# Nanobody mutations against the flagellar secretion chaperone FliS

Target, FliS: MYQTGIHQALNQYRDAGARAEASDANPHRLIQMLFEGALERIAVARGAMQQGDKAVKGERISRAIDIVEGLRAHLDMEKGGDVAANLESLYEYMARRLMEANLRDDVAALDEVANLLREVKAGWDAIPEQLAAEAGRG

Starting nanobody (both chains are numbered sequentially): QVQLQESGGGLVQAGGSLRLSCTTSGFNFSPSVNSWFRQAPGEEREFVGRIAANGISTRYADSVKGRFTISRDNAKNTFYLQMNSLKTEDTAVYYCAARDILYDDYYWGQGTQVTVSS

Modelled complex:
């Protein structure tokens, strides 16, 4: 229906909220927001793909790829060692897989990347509690 | 207030080089995608290239591949377009654009003139 005016207002509101949250977030929370943002965009792309809406599908996948590449940007390759190198390879794979999903309308490929993102996010979410427990003992 | 400001434009002879800079403020630069566009008189604005937030993943228009390189510097909140082997058809107003990867909309600069003389 009418999407231009309402869509613009909702986008501006969402963008303002996300921007305010990002500017207040510590580095750990910023990465959580990137995971959440990528998953949301994949979910919307999945629905658009099944409905044949190629424009929305392509745009949402492109934005998910941008976020995955942003996750690579936050890796500490000097201090992360093998873990950081493995994550970099995994994020590179995710970006390629998303491109393939977009080209071939492959819902299973979208689901694969979403599952990988959830797995990495679960590990990321656990870090502050581990650090807090260690700080309390150390 | 978000601001993007191009600099480094000017007149250069064909075969020469120029480096454009885009200095940004008012948004979180680190998780942003940074792009360059150009517009020649009487033509539509065309994509030149982009660099992802990781500072590594780049994409270029076919007309500039191998001659132009985009880079970024998080410490200065600035990204660049290195233009080598310039041709007269590269003459245009060059615009920088940036988007925080959590947002849908681009922010745009005012543009800087690049003129390549034969």
């Amino acid at each position: 229906m009418y999407q231009t005016g309402i869509h613009q207002a909702l986008n501006q509101y969402r963008d303002a909220g996300a921007r305010a949250e990002a500017s207040d977030a510590n580095p750990h929370r910023l990465i959580q927001m990137l995971f959440e943002g990528a998953l949301e965009r994949i979910a919307v792309a999945r629905g658009a793909m099944q409905q044949g809406d190629k424009a929305v599908k392509g745009e949402r996948i492109s934005r998910a790829i941008d976020i995955v590449e942003g996750l690579r940007a936050h890796l500490d390759m000097e201090k992360g060692g093998d873990v950081a190198a493995n994550l970099e390879s995994l994020y590179e794979y995710m970006a390629r897989r998303l491109m393939e999903a977009n080209l071939r309308d492959d819902v299973a490929a979208l689901d694969e990347v979403a599952n990988l993102l959830r797995e990495v996010k679960a590990g990321w979410d656990a870090i502050p509690e581990q650090l807090a427990a260690e700080a309390g003992r150390g | 207030q978000v601001q993007l400001q191009e600099s480094g434009g000017g007149l250069v002879q064909a075969g020469g080089s120029l480096r454009l800079s885009c200095t940004t403020s008012g948004f979180n630069f680190s998780p942003s995608v940074n792009s360059w566009f150009r517009q020649a008189p009487g033509e539509e604005r065309e994509f030149v290239g982009r660099i992802a937030a990781n500072g590594i993943s780049t994409r270029y228009a076919d007309s500039v591949k191998g001659r132009f390189t985009i880079s970024r510097d998080n410490a200065k909140n600035t990204f660049y377009l290195q233009m080598n082997s310039l041709k007269t058809e590269d003459t245009a107003v060059y615009y920088c654009a940036a988007r925080d990867i959590l947002y849908d909309d681009y922010y745009w600069g005012q543009g800087t003139q690049v003129t390549v003389s034969s």

All structures and binding changes here come from a model's predictions for each variant, not from measurements.

## Round 1: Y103H

Problem: The binder's Y103, in CDR3, rests against target A18 and R19 and hydrogen-bonds to the R19 backbone. Can histidine stand in for it?

Solution: The calculation strongly disfavors Y103H, so the starting design remains the baseline. The model cannot place this variant reliably, which leaves the cause unclear.

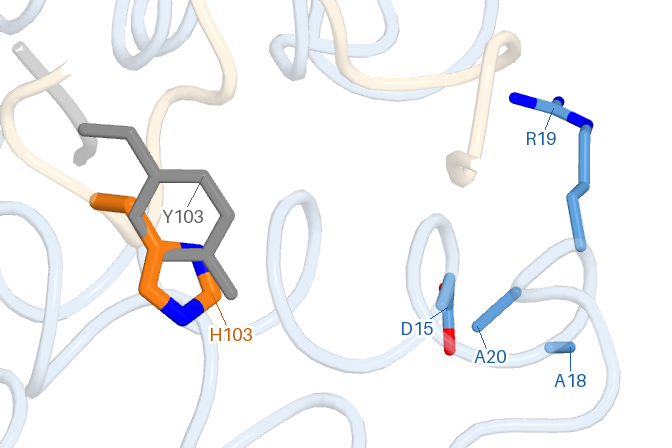
Y103H, with the old side chain in gray, the new one in orange, and target D15, A18, R19 and A20 in blue. Here and below, any dashes link polar atoms that lie close in one sampled model; the discussion ignores those that don't recur across predictions.

## Round 2: R99F

Problem: In CDR3, R99 forms a salt bridge with target D66 while lying against the like-charged target R63. What does phenylalanine do here?

Solution: Predicted affinity falls sharply, and R99 stays. No dependable binding geometry emerges. Losing the salt bridge probably costs more than removing the repulsion saves.

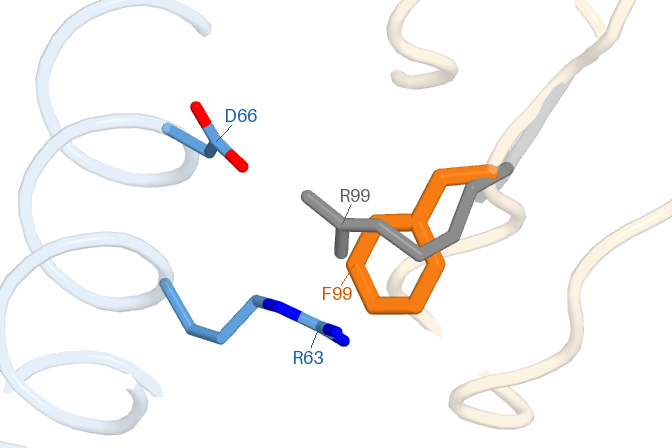
R99F overlaid on the baseline's pose, with target R63 and D66.

## Round 3: S57H

Problem: The binder's S57, in CDR2, hydrogen-bonds to target E69. How does histidine compare?

Solution: S57H is predicted to be harmful and is dropped. Its contacts are uncertain, but a rigid ring may struggle to reproduce the small hydroxyl's hydrogen bond.

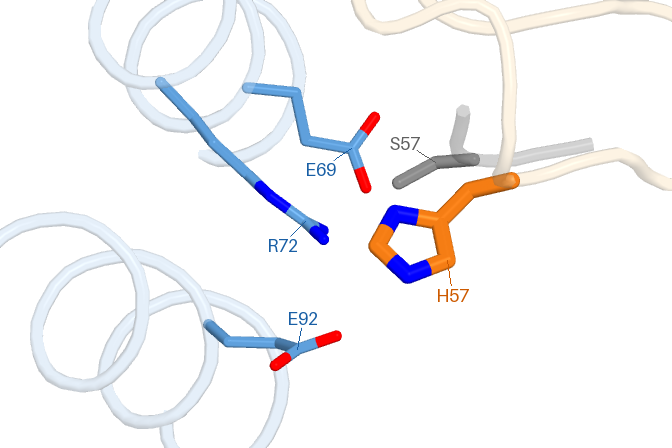
S57H beside target E69, R72 and E92.

## Round 4: D105P

Problem: CDR3's D105 sits near another negative charge, target D15. What happens with an uncharged proline?

Solution: Predicted affinity falls, so D105 remains. The model settles on no clear complex. Proline restricts the backbone, and a distorted loop could outweigh any relief from repulsion.

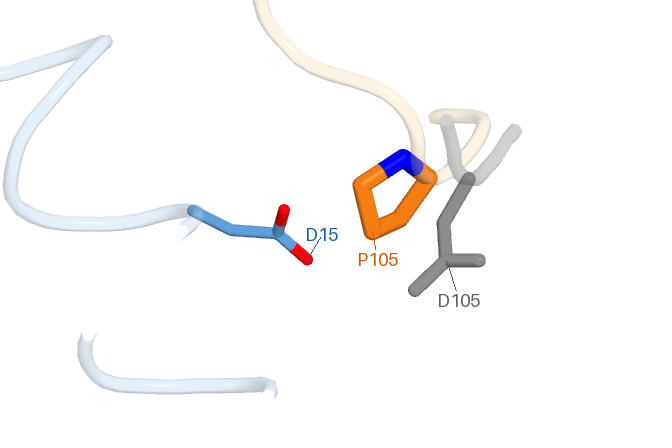
D105P beside target D15.

## Round 5: D104P

Problem: The binder's D104, in CDR3, forms salt bridges with target R14, R60 and R63 and a backbone hydrogen bond to R63, with the acidic target E59 nearby. Does proline suit this position?

Solution: D104P is heavily disfavored, and the baseline holds. The variant's placement is unreliable. Proline removes both the charge and the backbone NH, which likely undoes the pairing with this arginine-rich patch.

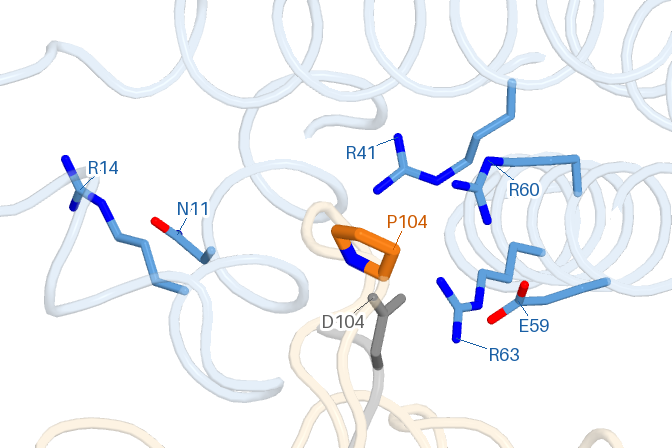
D104P among target R14, R41, E59, R60 and R63.

## Round 6: S57R

Problem: What if the binder's S57, which hydrogen-bonds to target E69, becomes a positively charged arginine?

Solution: Predicted affinity is essentially unchanged, and serine stays. R57 forms a salt bridge with target E69 and lies against both it and target M99. The cost of ordering and desolvating a long side chain may cancel those gains.

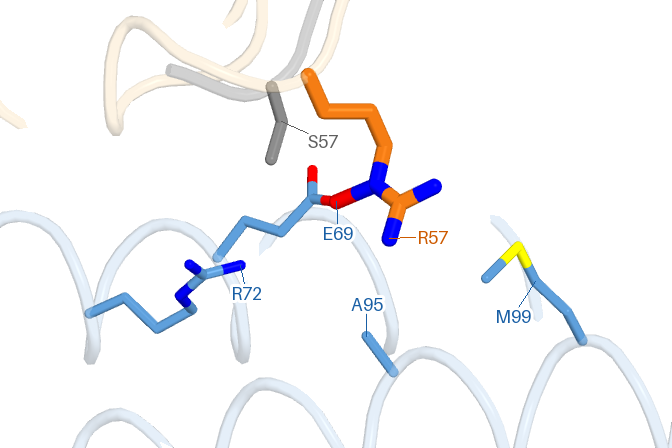
S57R with target E69, R72, A95 and M99.

## Round 7: I101D

Problem: CDR3's I101 nestles against target L34, D66 and I67. How does aspartate fare there?

Solution: The mutation is predicted to be very harmful and is discarded. The model offers no trustworthy structure, but a carboxylate would presumably lose the hydrophobic contacts and be repelled by target D66.

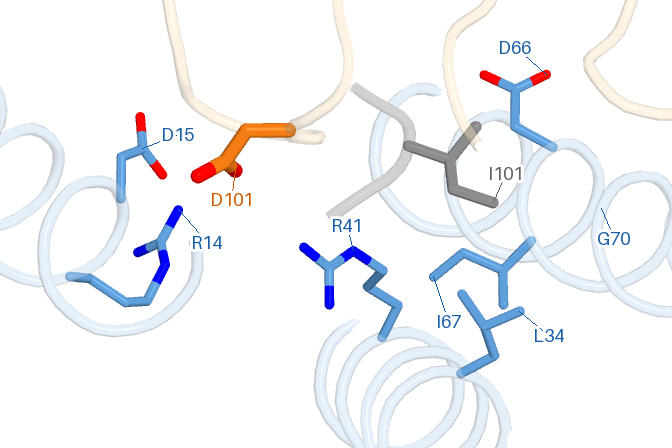
I101D overlaid on the baseline's pose, with target L34, R41, D66 and I67.

## Round 8: D104W

Problem: The binder's D104 pairs with target R14, R60 and R63. Can tryptophan, whose ring can stack on arginine, take its place?

Solution: Predicted affinity falls steeply, and D104 is retained. The new contacts cannot be read with confidence. Together with D104P, this suggests that the negative charge matters, although bulk may add to the penalty.

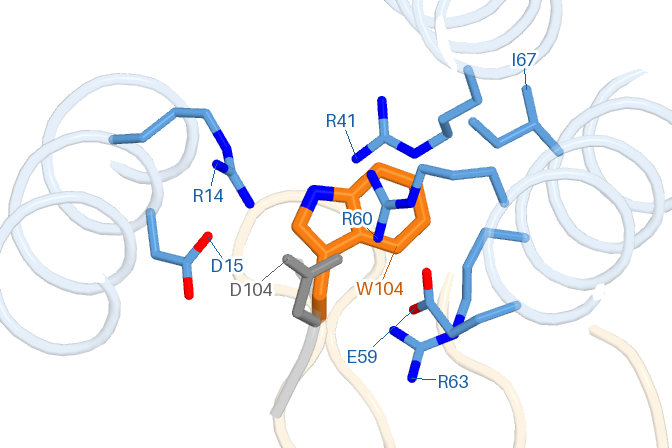
D104W overlaid on the baseline's pose, with target R14, R41, R60 and R63.

## Round 9: A52N

Problem: In CDR2, A52 touches target E69. What does the larger, polar asparagine change?

Solution: A52N is predicted to be harmless but no real help, so it is not carried forward. N52 keeps the contact and adds a hydrogen bond to E69, while binder F29 meets target A22. The new bond may merely replace one to water.

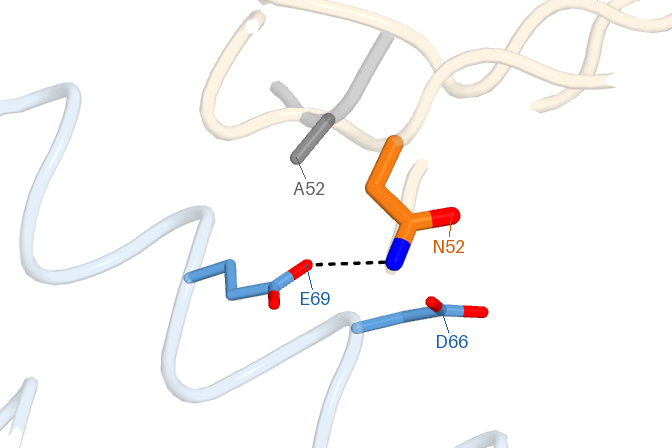
A52N beside target D66 and E69.

## Round 10: P31I

Problem: The binder's P31, in CDR1, only grazes target H74. What follows from replacing it with isoleucine?

Solution: Predicted affinity rises sharply, and P31I joins the baseline. I31 lies against target L30 and L34, and covering these leucines is the likely source of the gain.

Other contacts shift too. Binder S30 gains a hydrogen bond to target H74, binder I101 a backbone hydrogen bond to target R41, and binder Y103 a contact with target A22. Binder D104 is no longer close to target E59 and loses its backbone bond to target R63.

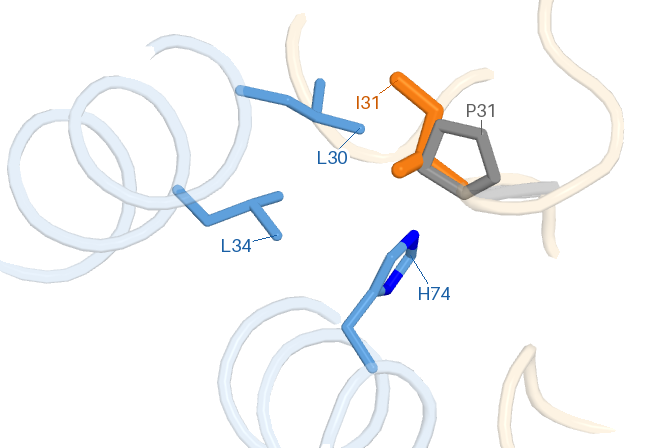
P31I with target L30, L34 and H74.

## Round 11: Y107H

Problem: In the P31I baseline, CDR3's Y107 makes only glancing contact with target R19. Does histidine make a difference?

Solution: The calculation disfavors Y107H, and tyrosine stays. H107 has no consistent target partner, and binder I101 loses its backbone bond to target R41. Tyrosine may help by supporting the loop's shape.

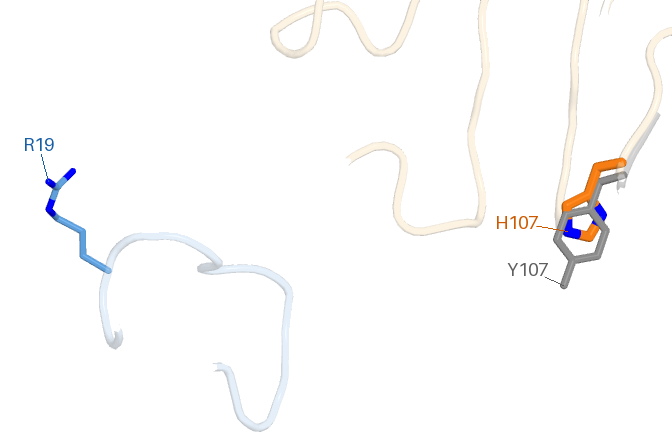
Y107H beside target R19.

## Round 12: S57R

Problem: The binder's S57 still hydrogen-bonds to target E69. How does arginine fare with I31 present?

Solution: This time predicted affinity falls, so S57 remains. R57 again forms a salt bridge with E69, but also approaches the positive target R72. Binder I31, I101 and Y103 lose interactions with target L34, R41 and A22, respectively. Accommodating arginine may nudge the binder out of its new fit.

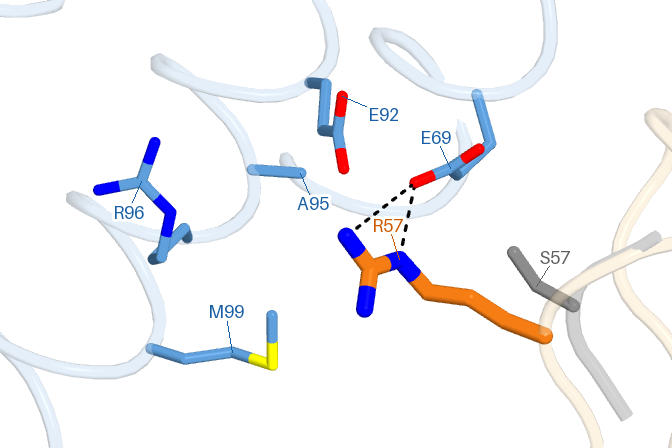
S57R with target E69, E92, A95, R96 and M99.

## Round 13: Y103T

Problem: The binder's Y103 now hydrogen-bonds to the backbone of target A18 and leans on target R19 and A22. What does the smaller threonine do?

Solution: Y103T is predicted to be helpful, making P31I+Y103T the baseline. T103 has no lasting contact with FliS, and binder I101 loses its backbone bond to target R41, so the contacts do not explain the gain. Histidine was tried before P31I, so its contrasting result could reflect either the side chain or the background.

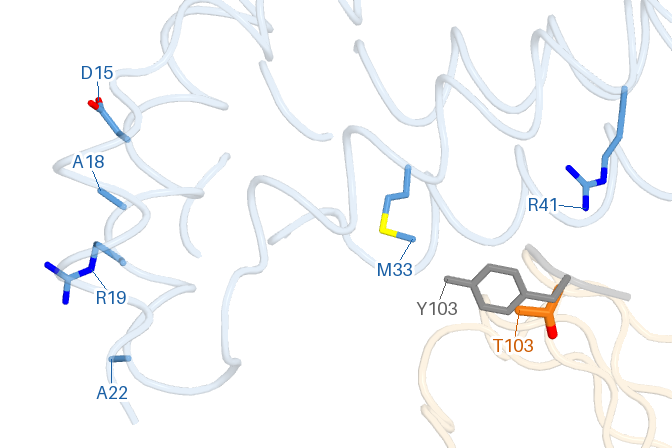
Y103T with target A18, R19, A22 and R41.

## Round 14: L102W

Problem: CDR3's L102 sits against target M33 and L34 and makes a backbone hydrogen bond to target R41. How does the larger tryptophan compare?

Solution: L102W is strongly disfavored, and leucine is kept. W102 preserves those interactions and also reaches target A18, so the contacts alone give no explanation. The bulky ring may strain the fit.

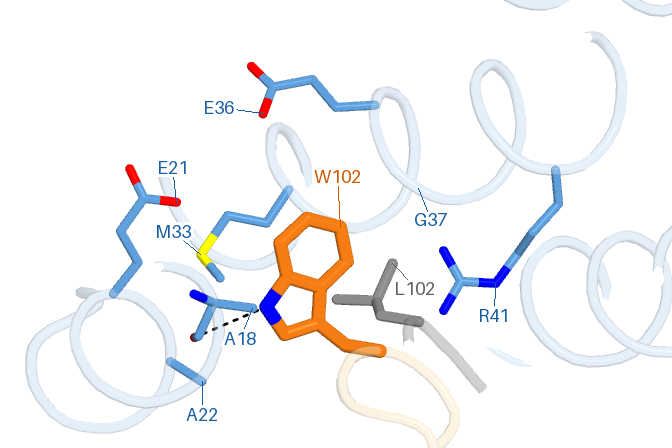
L102W among target A18, A22, M33, G37 and R41.

## Round 15: S30Y

Problem: In CDR1, S30 hydrogen-bonds to target H74. What happens when it becomes tyrosine?

Solution: Predicted affinity falls, leaving the baseline unchanged. Y30 touches target A16, R19 and H74 but lacks the hydrogen bond. The broader contact apparently does not repay the loss of a well-placed polar one.

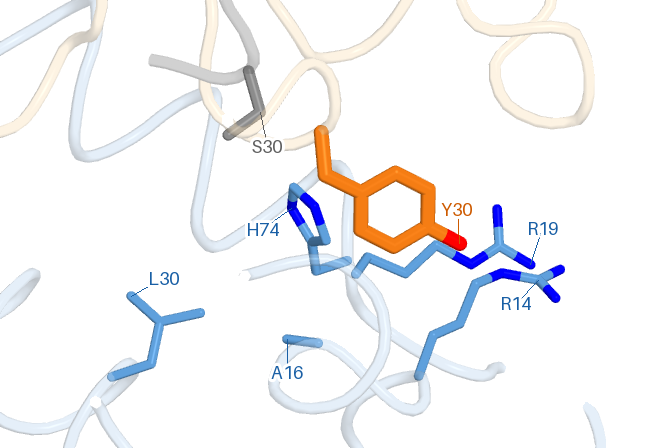
S30Y with target A16, R19, L30 and H74.

## Round 16: R99I

Problem: The binder's R99 still pairs with target D66, close to the positive target R63. How does isoleucine fare?

Solution: R99I is predicted to be harmful and is set aside. I99 rests against R63, but the D66 salt bridge is gone. Binder I101 regains its backbone bond to target R41. Binder D104 stops packing against target R63, pairs with target R60 and nears target E59. As with R99F, the lost bridge is the likeliest cause.

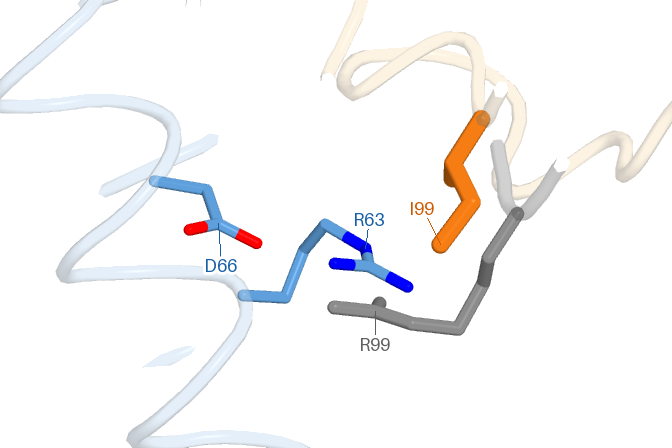
R99I beside target R63 and D66.

## The final design

The best design is P31I+Y103T, with a confidently modelled interface and predicted binding far better than the start's.

Final sequence: QVQLQESGGGLVQAGGSLRLSCTTSGFNFSISVNSWFRQAPGEEREFVGRIAANGISTRYADSVKGRFTISRDNAKNTFYLQMNSLKTEDTAVYYCAARDILTDDYYWGQGTQVTVSS

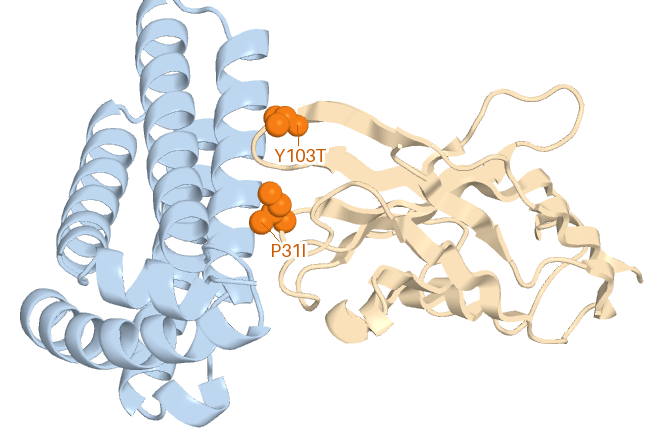
The final complex, with FliS in pale blue, the nanobody in pale orange and the P31I+Y103T side chains as orange spheres.

## What does FliS want from a binder?

The predictions favor medium-sized aliphatic side chains against the target's hydrophobic helical surface. Binder I31 covers target L30 and L34, binder I101 meets target L34 and I67, and binder L102 lies on target M33 and L34.

Around that core, they favor matched charges: binder R50 and R99 pair with target D66, and binder D104 with target R41 and R63. Small polar residues complete the interface, with binder S30 bonding to target H74, and binder N54 and S57 to target E69. With I31 present, threonine is preferred to tyrosine at binder position 103, for reasons the contacts do not reveal.

On the binder, the calculation disfavors removing the charge at 99 or 104, placing aspartate at 101, or putting proline at 104 or 105. It also disfavors tyrosine at 30, tryptophan at 102, and histidine at 57, 103 or 107. Extra contacts are no guarantee: neither asparagine at 52 nor arginine at 57 raises predicted affinity, although both add an interaction with target E69.